Biochemist: The target is a bacterial glycerol-3-phosphate cytidylyltransferase, with this sequence: MLANETDKHWKIGYVSGSFDLFHIGHLRLLQRAKSRCDFLIAGVLTDELIFKHKGKVPVIPLNERMEIIESIKYVDKVDITTPDIIPKIEAWKKLKFDVMFTGDDHVGELYEEKILNGVGVDLIFFPYTKERSTTGIRKELAK

The starting minibinder is: SLEAELRILERRIRRLSARLKREGSDETLRELERVWRVYAVVEAAYDRENGGKGKEERKRRLFQ

In silico complex, binder last:
């Protein structure tokens, strides 16, 4: 059994998220992702995409969420995540990353991971902590 | 044989992957998806007969 299989380092990494109501869980995700690559691209979902997926409009609009993420020292580039690059292969075609860090381990029947591996791109699952979340922050603020 | 079919599919996957990396075409992507689906069916049949033997070698050939 190989205990050190997670020590690989990549040139260009990619992580995408809503990044609404930025909190320590977001920061630790970005820090962990940056520790594994030379250059980290952070994708920020559009307001419309967040509404479509979660049923709620984000508290912080896209332009402000991008500015916040761009200021984080672990982030080298910010990109807008639009519906056309939600498929991981389409994101790779646009951004040419070597690794994508994802909290979603659901891969459709299109064999997405195998195809990306075939072009030299790794997918790495990063579980998120649930102790602090945007939903929880919204609840506290509404009191 | 099922092993021979897997080898043919592996070569095709490698060629299509190289083409996808160079060109990024949707046509190449769709064909690669199709070939992976066939590969999965043939591999499942091969594994039923051989107990999963040779999986690491096949992965090495595909993703070198």
């Amino acid at each position: 059994m190989l205990a050190n299989e997670t020590d690989k380092h990549w040139k260009i990494g990619y992580v995408s998220g809503s990044f609404d109501l930025f909190h320590i869980g977001h920061l630790r995700l970005l820090q962990r992702a940056k520790s594994r690559c030379d250059f980290l691209i952070a994708g920020v979902l559009t307001d419309e995409l967040i509404f479509k997926h979660k049923g709620k409009v984000p508290v912080i609009p896209l332009n402000e969420r991008m500015e916040i993420i761009e200021s984080i020292k672990y982030v080298d580039k910010v990109d807008i995540t639009t519906p056309d690059i939600i498929p991981k292969i389409e994101a790779w075609k646009k951004l040419k990353f070597d690794v994508m860090f994802t909290g979603d381990d659901h891969v459709g029947e299109l064999y997405e991971e195998k195809i990306l591996n075939g072009v030299g791109v790794d997918l790495i699952f990063f579980p998120y902590t649930k102790e602090r979340s945007t939903t929880g922050i919204r609840k506290e603020l509404a009191k | 044989s099922l092993e021979a079919e897997l080898r043919i599919l592996e070569r095709r996957i490698r060629r299509l992957s190289a083409r996808l990396k160079r060109e990024g075409s949707d046509e190449t992507l769709r064909e690669l998806e199709r070939v992976w689906r066939v590969y999965a069916v043939v591999e499942a049949a091969y594994d039923r007969e051989n107990g999963g033997k040779g999986k690491e070698e096949r992965k090495r050939r595909l993703f070198q």

Where does it sit?

Structural biologist: Across target helices bearing Ile89, Lys93, Lys114, Ile115, Asn117 and Val119, and a loop carrying Tyr111. The binder has 64 residues, so higher numbers are the target's. All structures and binding outcomes here are computed, not measured. Each design is compared with the template, the best so far.

Biochemist: Is D26E/E33R/W36E predicted to strengthen or weaken binding?

Structural biologist: To weaken it greatly, with no reliable pose. In binder helix 2, Asp26 paired with target Lys93, Glu33 made slight contact, and Trp36 lay against Tyr111, Lys114 and Ile115. Glutamate probably suits that largely nonpolar patch poorly, but the mutations aren't separated.

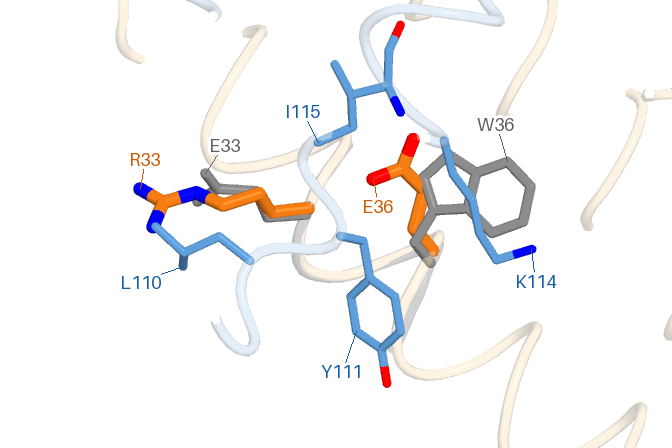
E33R and W36E on the earlier pose, with old side chains gray, new ones orange, and target Tyr111, Lys114 and Ile115 blue. Throughout, dashed lines are the polar contacts of just the one model drawn; the text goes by what most predictions agree on, which may be fewer bonds.

Biochemist: Does V35A/A40D hold the target more firmly?

Structural biologist: No, about as firmly in the prediction. Position 35 makes no steady contact either way. Asp40 keeps alanine's contact with Tyr111, adding a hydrogen bond to it and a salt bridge to Lys114. The cost of shedding water may offset both.

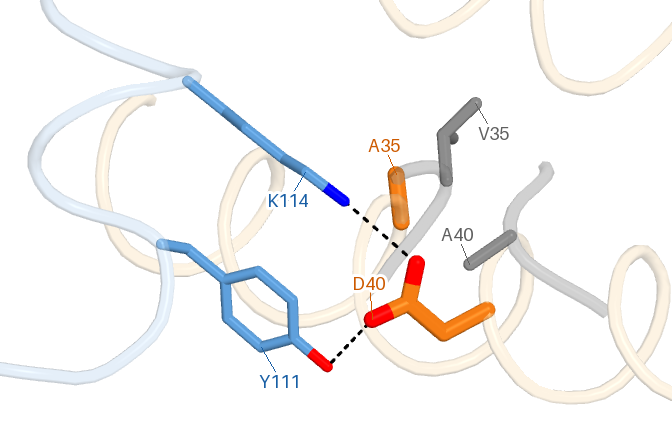
A40D and V35A with target Tyr111 and Lys114.

Biochemist: Is W36H/A40L an improvement?

Structural biologist: No, a large predicted step backward, without a credible pose. Both positions faced Tyr111. Histidine may cover too little of the patch, or leucine may crowd it.

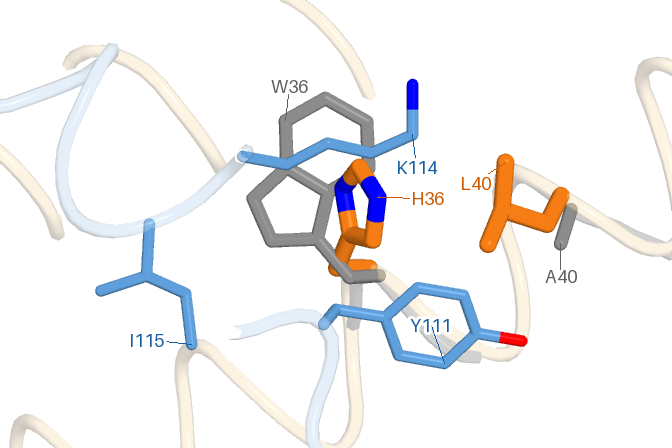
W36H and A40L on the earlier pose, with target Tyr111, Lys114 and Ile115.

Biochemist: Does W36F bind more tightly or more loosely?

Structural biologist: Far more loosely, by prediction, and no dependable pose emerges. This isolates Trp36: an aromatic ring alone isn't enough, so spanning the patch probably takes the larger indole.

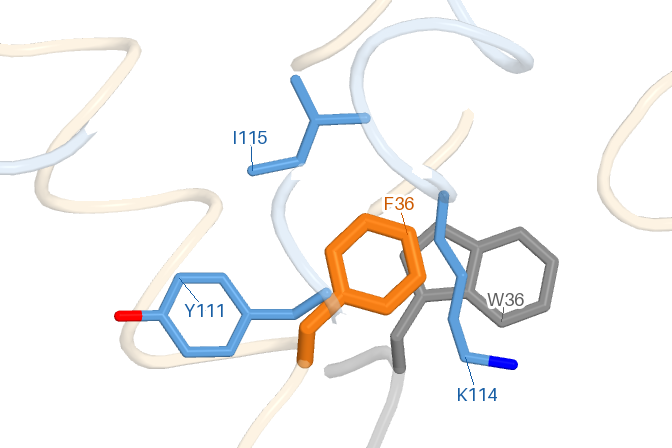
W36F with target Tyr111, Lys114 and Ile115.

Biochemist: Does K21R/L32I/F63N strengthen or weaken binding?

Structural biologist: Neither; predicted binding stays about level, and the template stands. Arg21, in helix 1, still touches target Val119 and adds a hydrogen bond to its backbone. Ile32 meets Ile115 as leucine did. In the tail, Asn63 only grazes Asn117 and Gly118, where phenylalanine rested. Gains and losses may cancel.

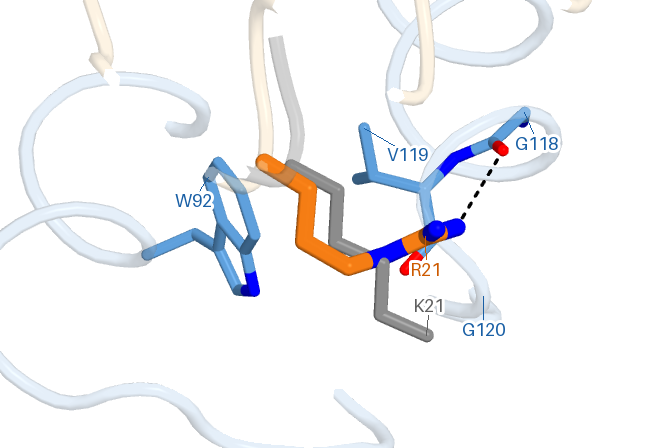
K21R with target Gly118, Val119 and Gly120.

Biochemist: Is the target held more firmly with A40T/F63R/Q64S?

Structural biologist: Yes, in the prediction, and this becomes the template. Thr40 only brushes Tyr111, but Arg63 hydrogen-bonds to Asn117 and forms a salt bridge with Asp122. Ser64, unlike the unengaged glutamine, makes a backbone-to-backbone hydrogen bond with Asn117 and touches Gly118 and Val119. The anchored tail plausibly helps, though no single mutation can be credited.

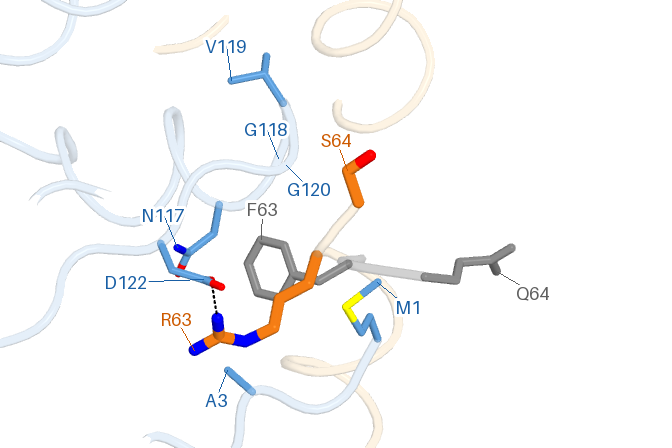
F63R and Q64S with target Asn117, Gly118, Val119 and Asp122.

Biochemist: Does K21D/S64D improve on that?

Structural biologist: No, it's a large predicted setback, in a different pose. Position 21 trades Val119 for a salt bridge with Lys114, and position 64 loses its contacts. Aspartate lacks lysine's long nonpolar stem, which may matter beside Val119.

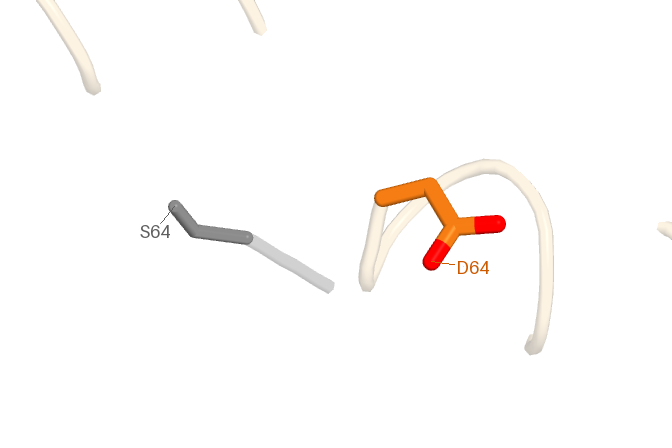
S64D with the old binder laid onto the new pose, and no target residue close enough to draw.

Biochemist: Is binding tighter or looser with E33K?

Structural biologist: Predicted to be tighter, so it joins the template. Glu33 skimmed target Leu110, Tyr111 and Ile115; lysine forms a salt bridge with Glu109. Reversing the charge apparently suits that acidic neighbor.

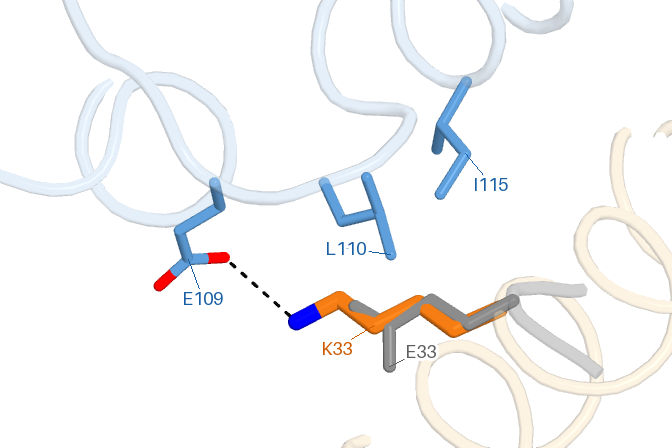
E33K with target Glu109, Leu110 and Ile115.

Biochemist: Should D26H/W36Q strengthen or weaken binding?

Structural biologist: The prediction is much weaker, with no trustworthy pose. Histidine can't keep Asp26's salt bridge to Lys93, and glutamine offers Tyr111 little nonpolar surface. Losing Trp36 could alone explain it, given W36F.

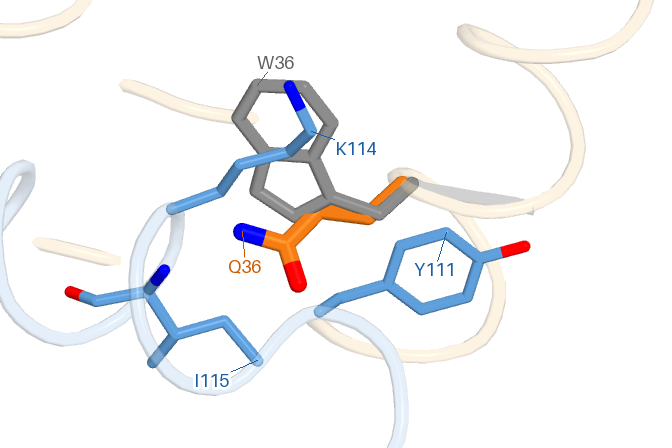
W36Q on the earlier pose, with target Tyr111, Lys114 and Ile115.

Biochemist: Does L20Y/R37Y grip more firmly?

Structural biologist: No, far less firmly in the model, which finds no convincing pose. Binder Leu20 sat against Val119, and Arg37 against Tyr111. Rigid rings may not fit there, but either mutation could be responsible.

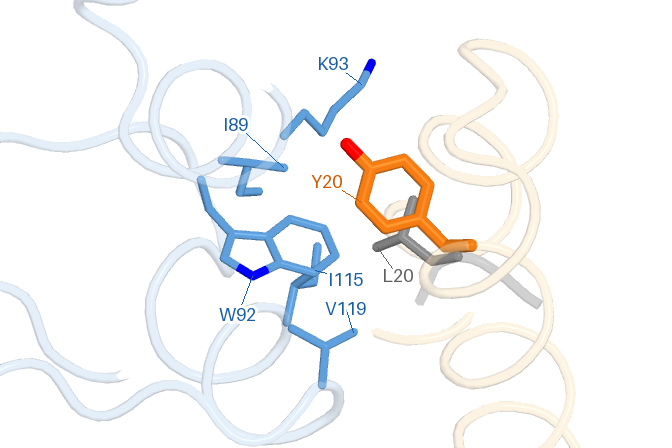
L20Y on the earlier pose, with target Trp92, Lys93 and Val119.

Biochemist: Is R63L an improvement?

Structural biologist: No, a large step back in predicted binding. Leucine still touches Asn117 but can't supply arginine's hydrogen bond or its salt bridge to Asp122. Ser64 also loses its backbone bond and Val119 contact, suggesting that arginine helps position the tail.

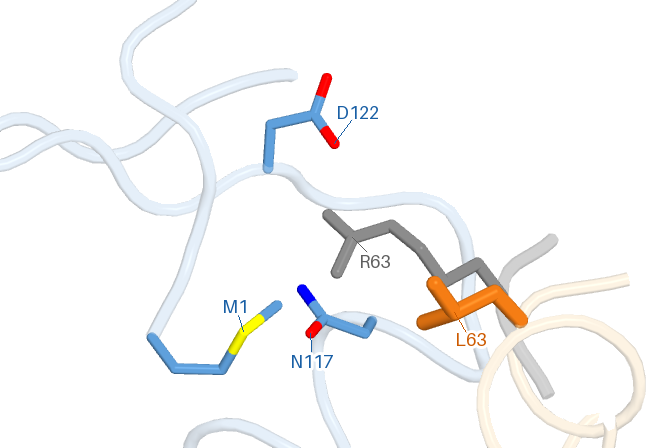
R63L with target Asn117 and Asp122.

Biochemist: Does L62G bind more tightly or more loosely?

Structural biologist: More loosely, as modelled. Leu62, in helix 3, only grazed Asn117 and Gly118, yet with glycine Arg63 loses its hold on Asn117 and Asp122 too. Added backbone flexibility probably unsettles the tail.

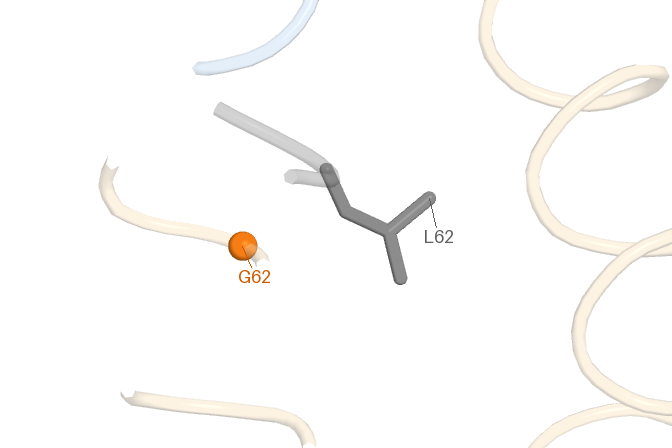
L62G with the old binder laid onto the new pose, and no target residue close enough to draw.

Biochemist: Does R63I strengthen or weaken binding?

Structural biologist: It's predicted to weaken it. Isoleucine scarcely reaches Asn117 and makes neither of arginine's polar bonds. The contacts don't clearly explain why it costs less than leucine.

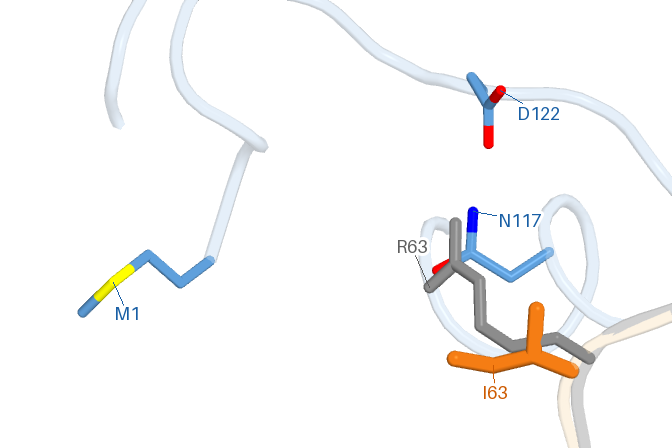
R63I with target Asn117 and Asp122.

Biochemist: Does E5R/D26N hold on more firmly?

Structural biologist: Yes, by prediction, making it the new template. Binder position 5 has no steady contact before or after. Asp26 paired with Lys93 but sat near the like-charged Glu90; neutral asparagine hydrogen-bonds to Lys93 without that repulsion. That's a plausible reason, though E5R may contribute.

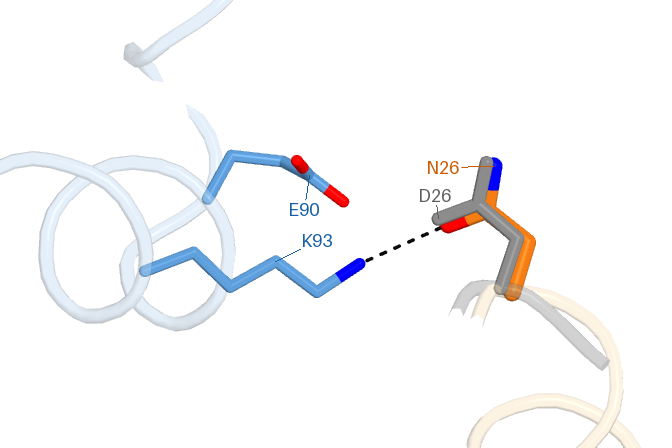
D26N with target Glu90 and Lys93.

Biochemist: Is R37Q/S64Y a step forward?

Structural biologist: No, a long step backward in the prediction. Gln37 still touches Tyr111, and Tyr64 keeps the backbone bond while spreading over Gly118, Val119 and Gly120. Helix 2 gains contacts with target Ile85 and Ile86, but Lys33 loses Glu109. The extra contact may not make up for that salt bridge.

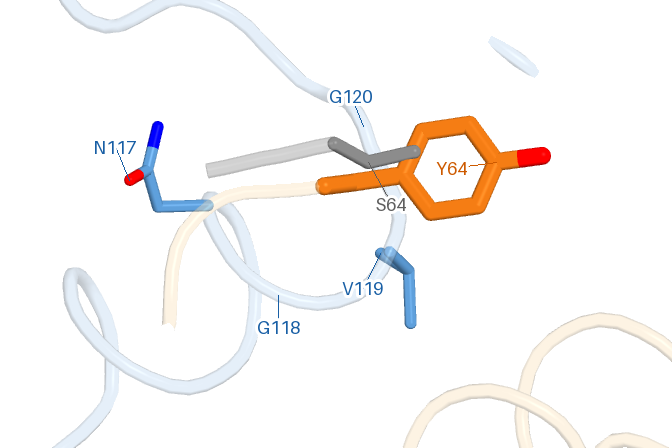
S64Y with target Asn117, Gly118, Val119 and Gly120.

Biochemist: Is S64D alone tighter or looser?

Structural biologist: Looser, in the model. Aspartate keeps the Asn117 backbone bond and Val119 contact, and adds Gly120, so the contacts don't explain the drop. Its charge may go unpartnered there.

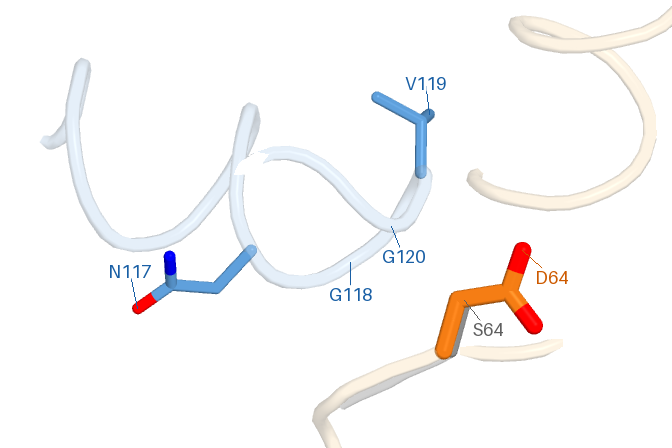
S64D with target Asn117, Val119 and Gly120.

Biochemist: Does S17K/K21V/W36Y strengthen or weaken binding?

Structural biologist: It's predicted to weaken it sharply, leaving no reliable pose. Lysine may crowd Gly118, where Ser17 sat, and valine may fall short of Val119. Tyrosine, like phenylalanine, is also smaller than Trp36, which could suffice.

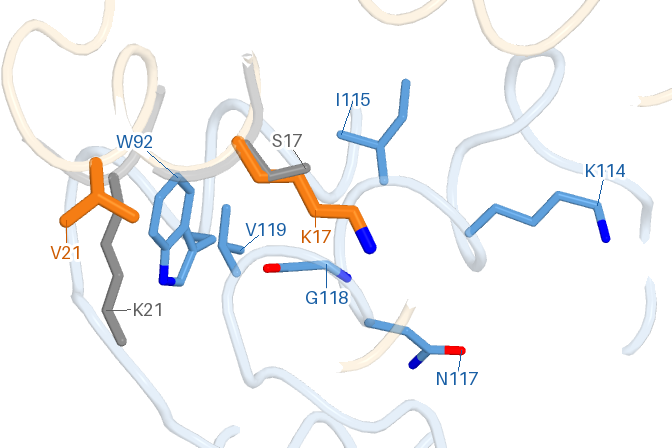
K21V and S17K on the earlier pose, with target Asn117, Gly118 and Val119.

Biochemist: Does K21R/G24A/R63K bind more firmly?

Structural biologist: No, less firmly, as computed. Arg21 keeps Val119, and Ala24, in the loop after helix 1, keeps glycine's backbone bond to Lys93 while adding side-chain contact. Lys63 touches Asn117 but lacks both of arginine's polar bonds, and Lys33 loses Glu109. Positive charge alone may not suffice at 63, though that isn't isolated.

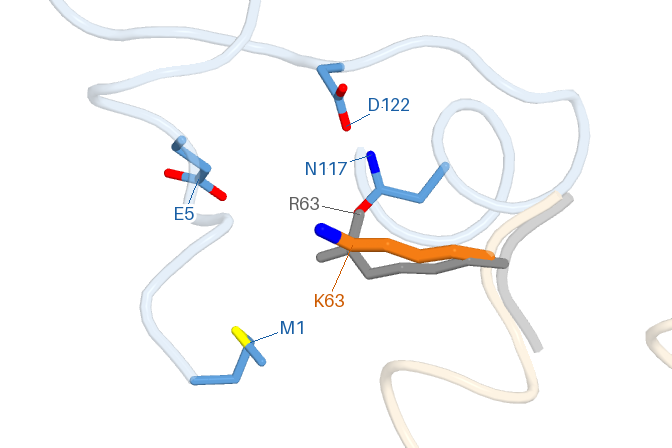
R63K with target Asn117 and Asp122.

Biochemist: Is G24L/L62I an improvement?

Structural biologist: No, a major predicted setback, and the pose shifts. Leu24 meets Glu90 and Lys93 without glycine's backbone bond, and Ile62 loses leucine's slight contact. Asn26, Arg63 and Ser64 all lose their hydrogen bonds. Bulk in the loop or branching before the tail could be responsible.

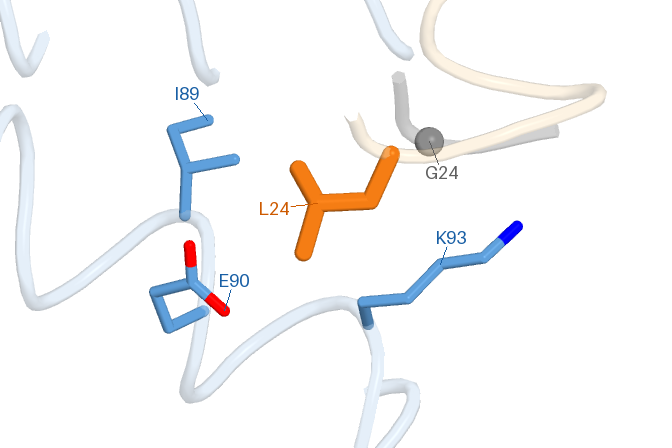
G24L with target Ile89, Glu90 and Lys93.

Biochemist: Which design is best overall?

Structural biologist: The one carrying E5R/D26N/E33K/A40T/F63R/Q64S, predicted to bind far better than the start, with a confident interface: SLEARLRILERRIRRLSARLKREGSNETLRELKRVWRVYTVVEAAYDRENGGKGKEERKRRLRS

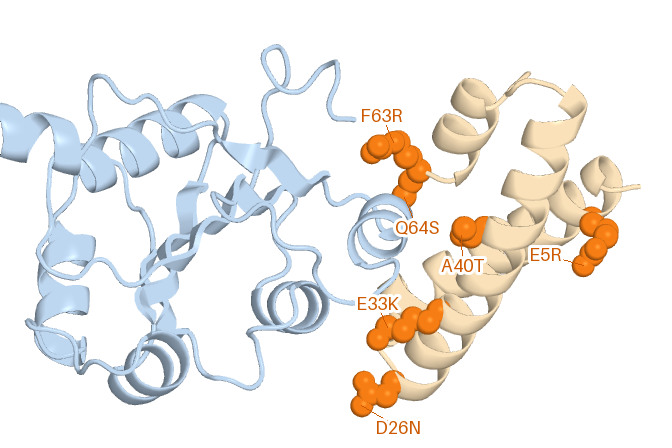
The final complex, with the target pale blue, the binder pale orange and mutated side chains as orange spheres.

Biochemist: So what does this target want?

Structural biologist: The predictions favor tryptophan at binder position 36, against target Tyr111 and Lys114; every design replacing it lacks a reliable pose. Leu20, Leu29 and Leu32 cover the nonpolar surface of Ile89, Trp92, Ile115 and Val119, while long side chains at 21 and 37 lie against Val119 and Tyr111.

Around that core, they favor lysine at 33 for Glu109, arginine at 63 for Asn117 and Asp122, and, less certainly, neutral asparagine at 26 between Glu90 and Lys93. Gly24 and Ser64 supply backbone hydrogen bonds, and Leu62 appears to steady the tail.

Avoid smaller rings at 36, aliphatic residues at 63, glycine at 62, aspartate at 64 and, more tentatively, bulk at 20, 24 or 64. Extra contacts alone don't guarantee better predicted binding.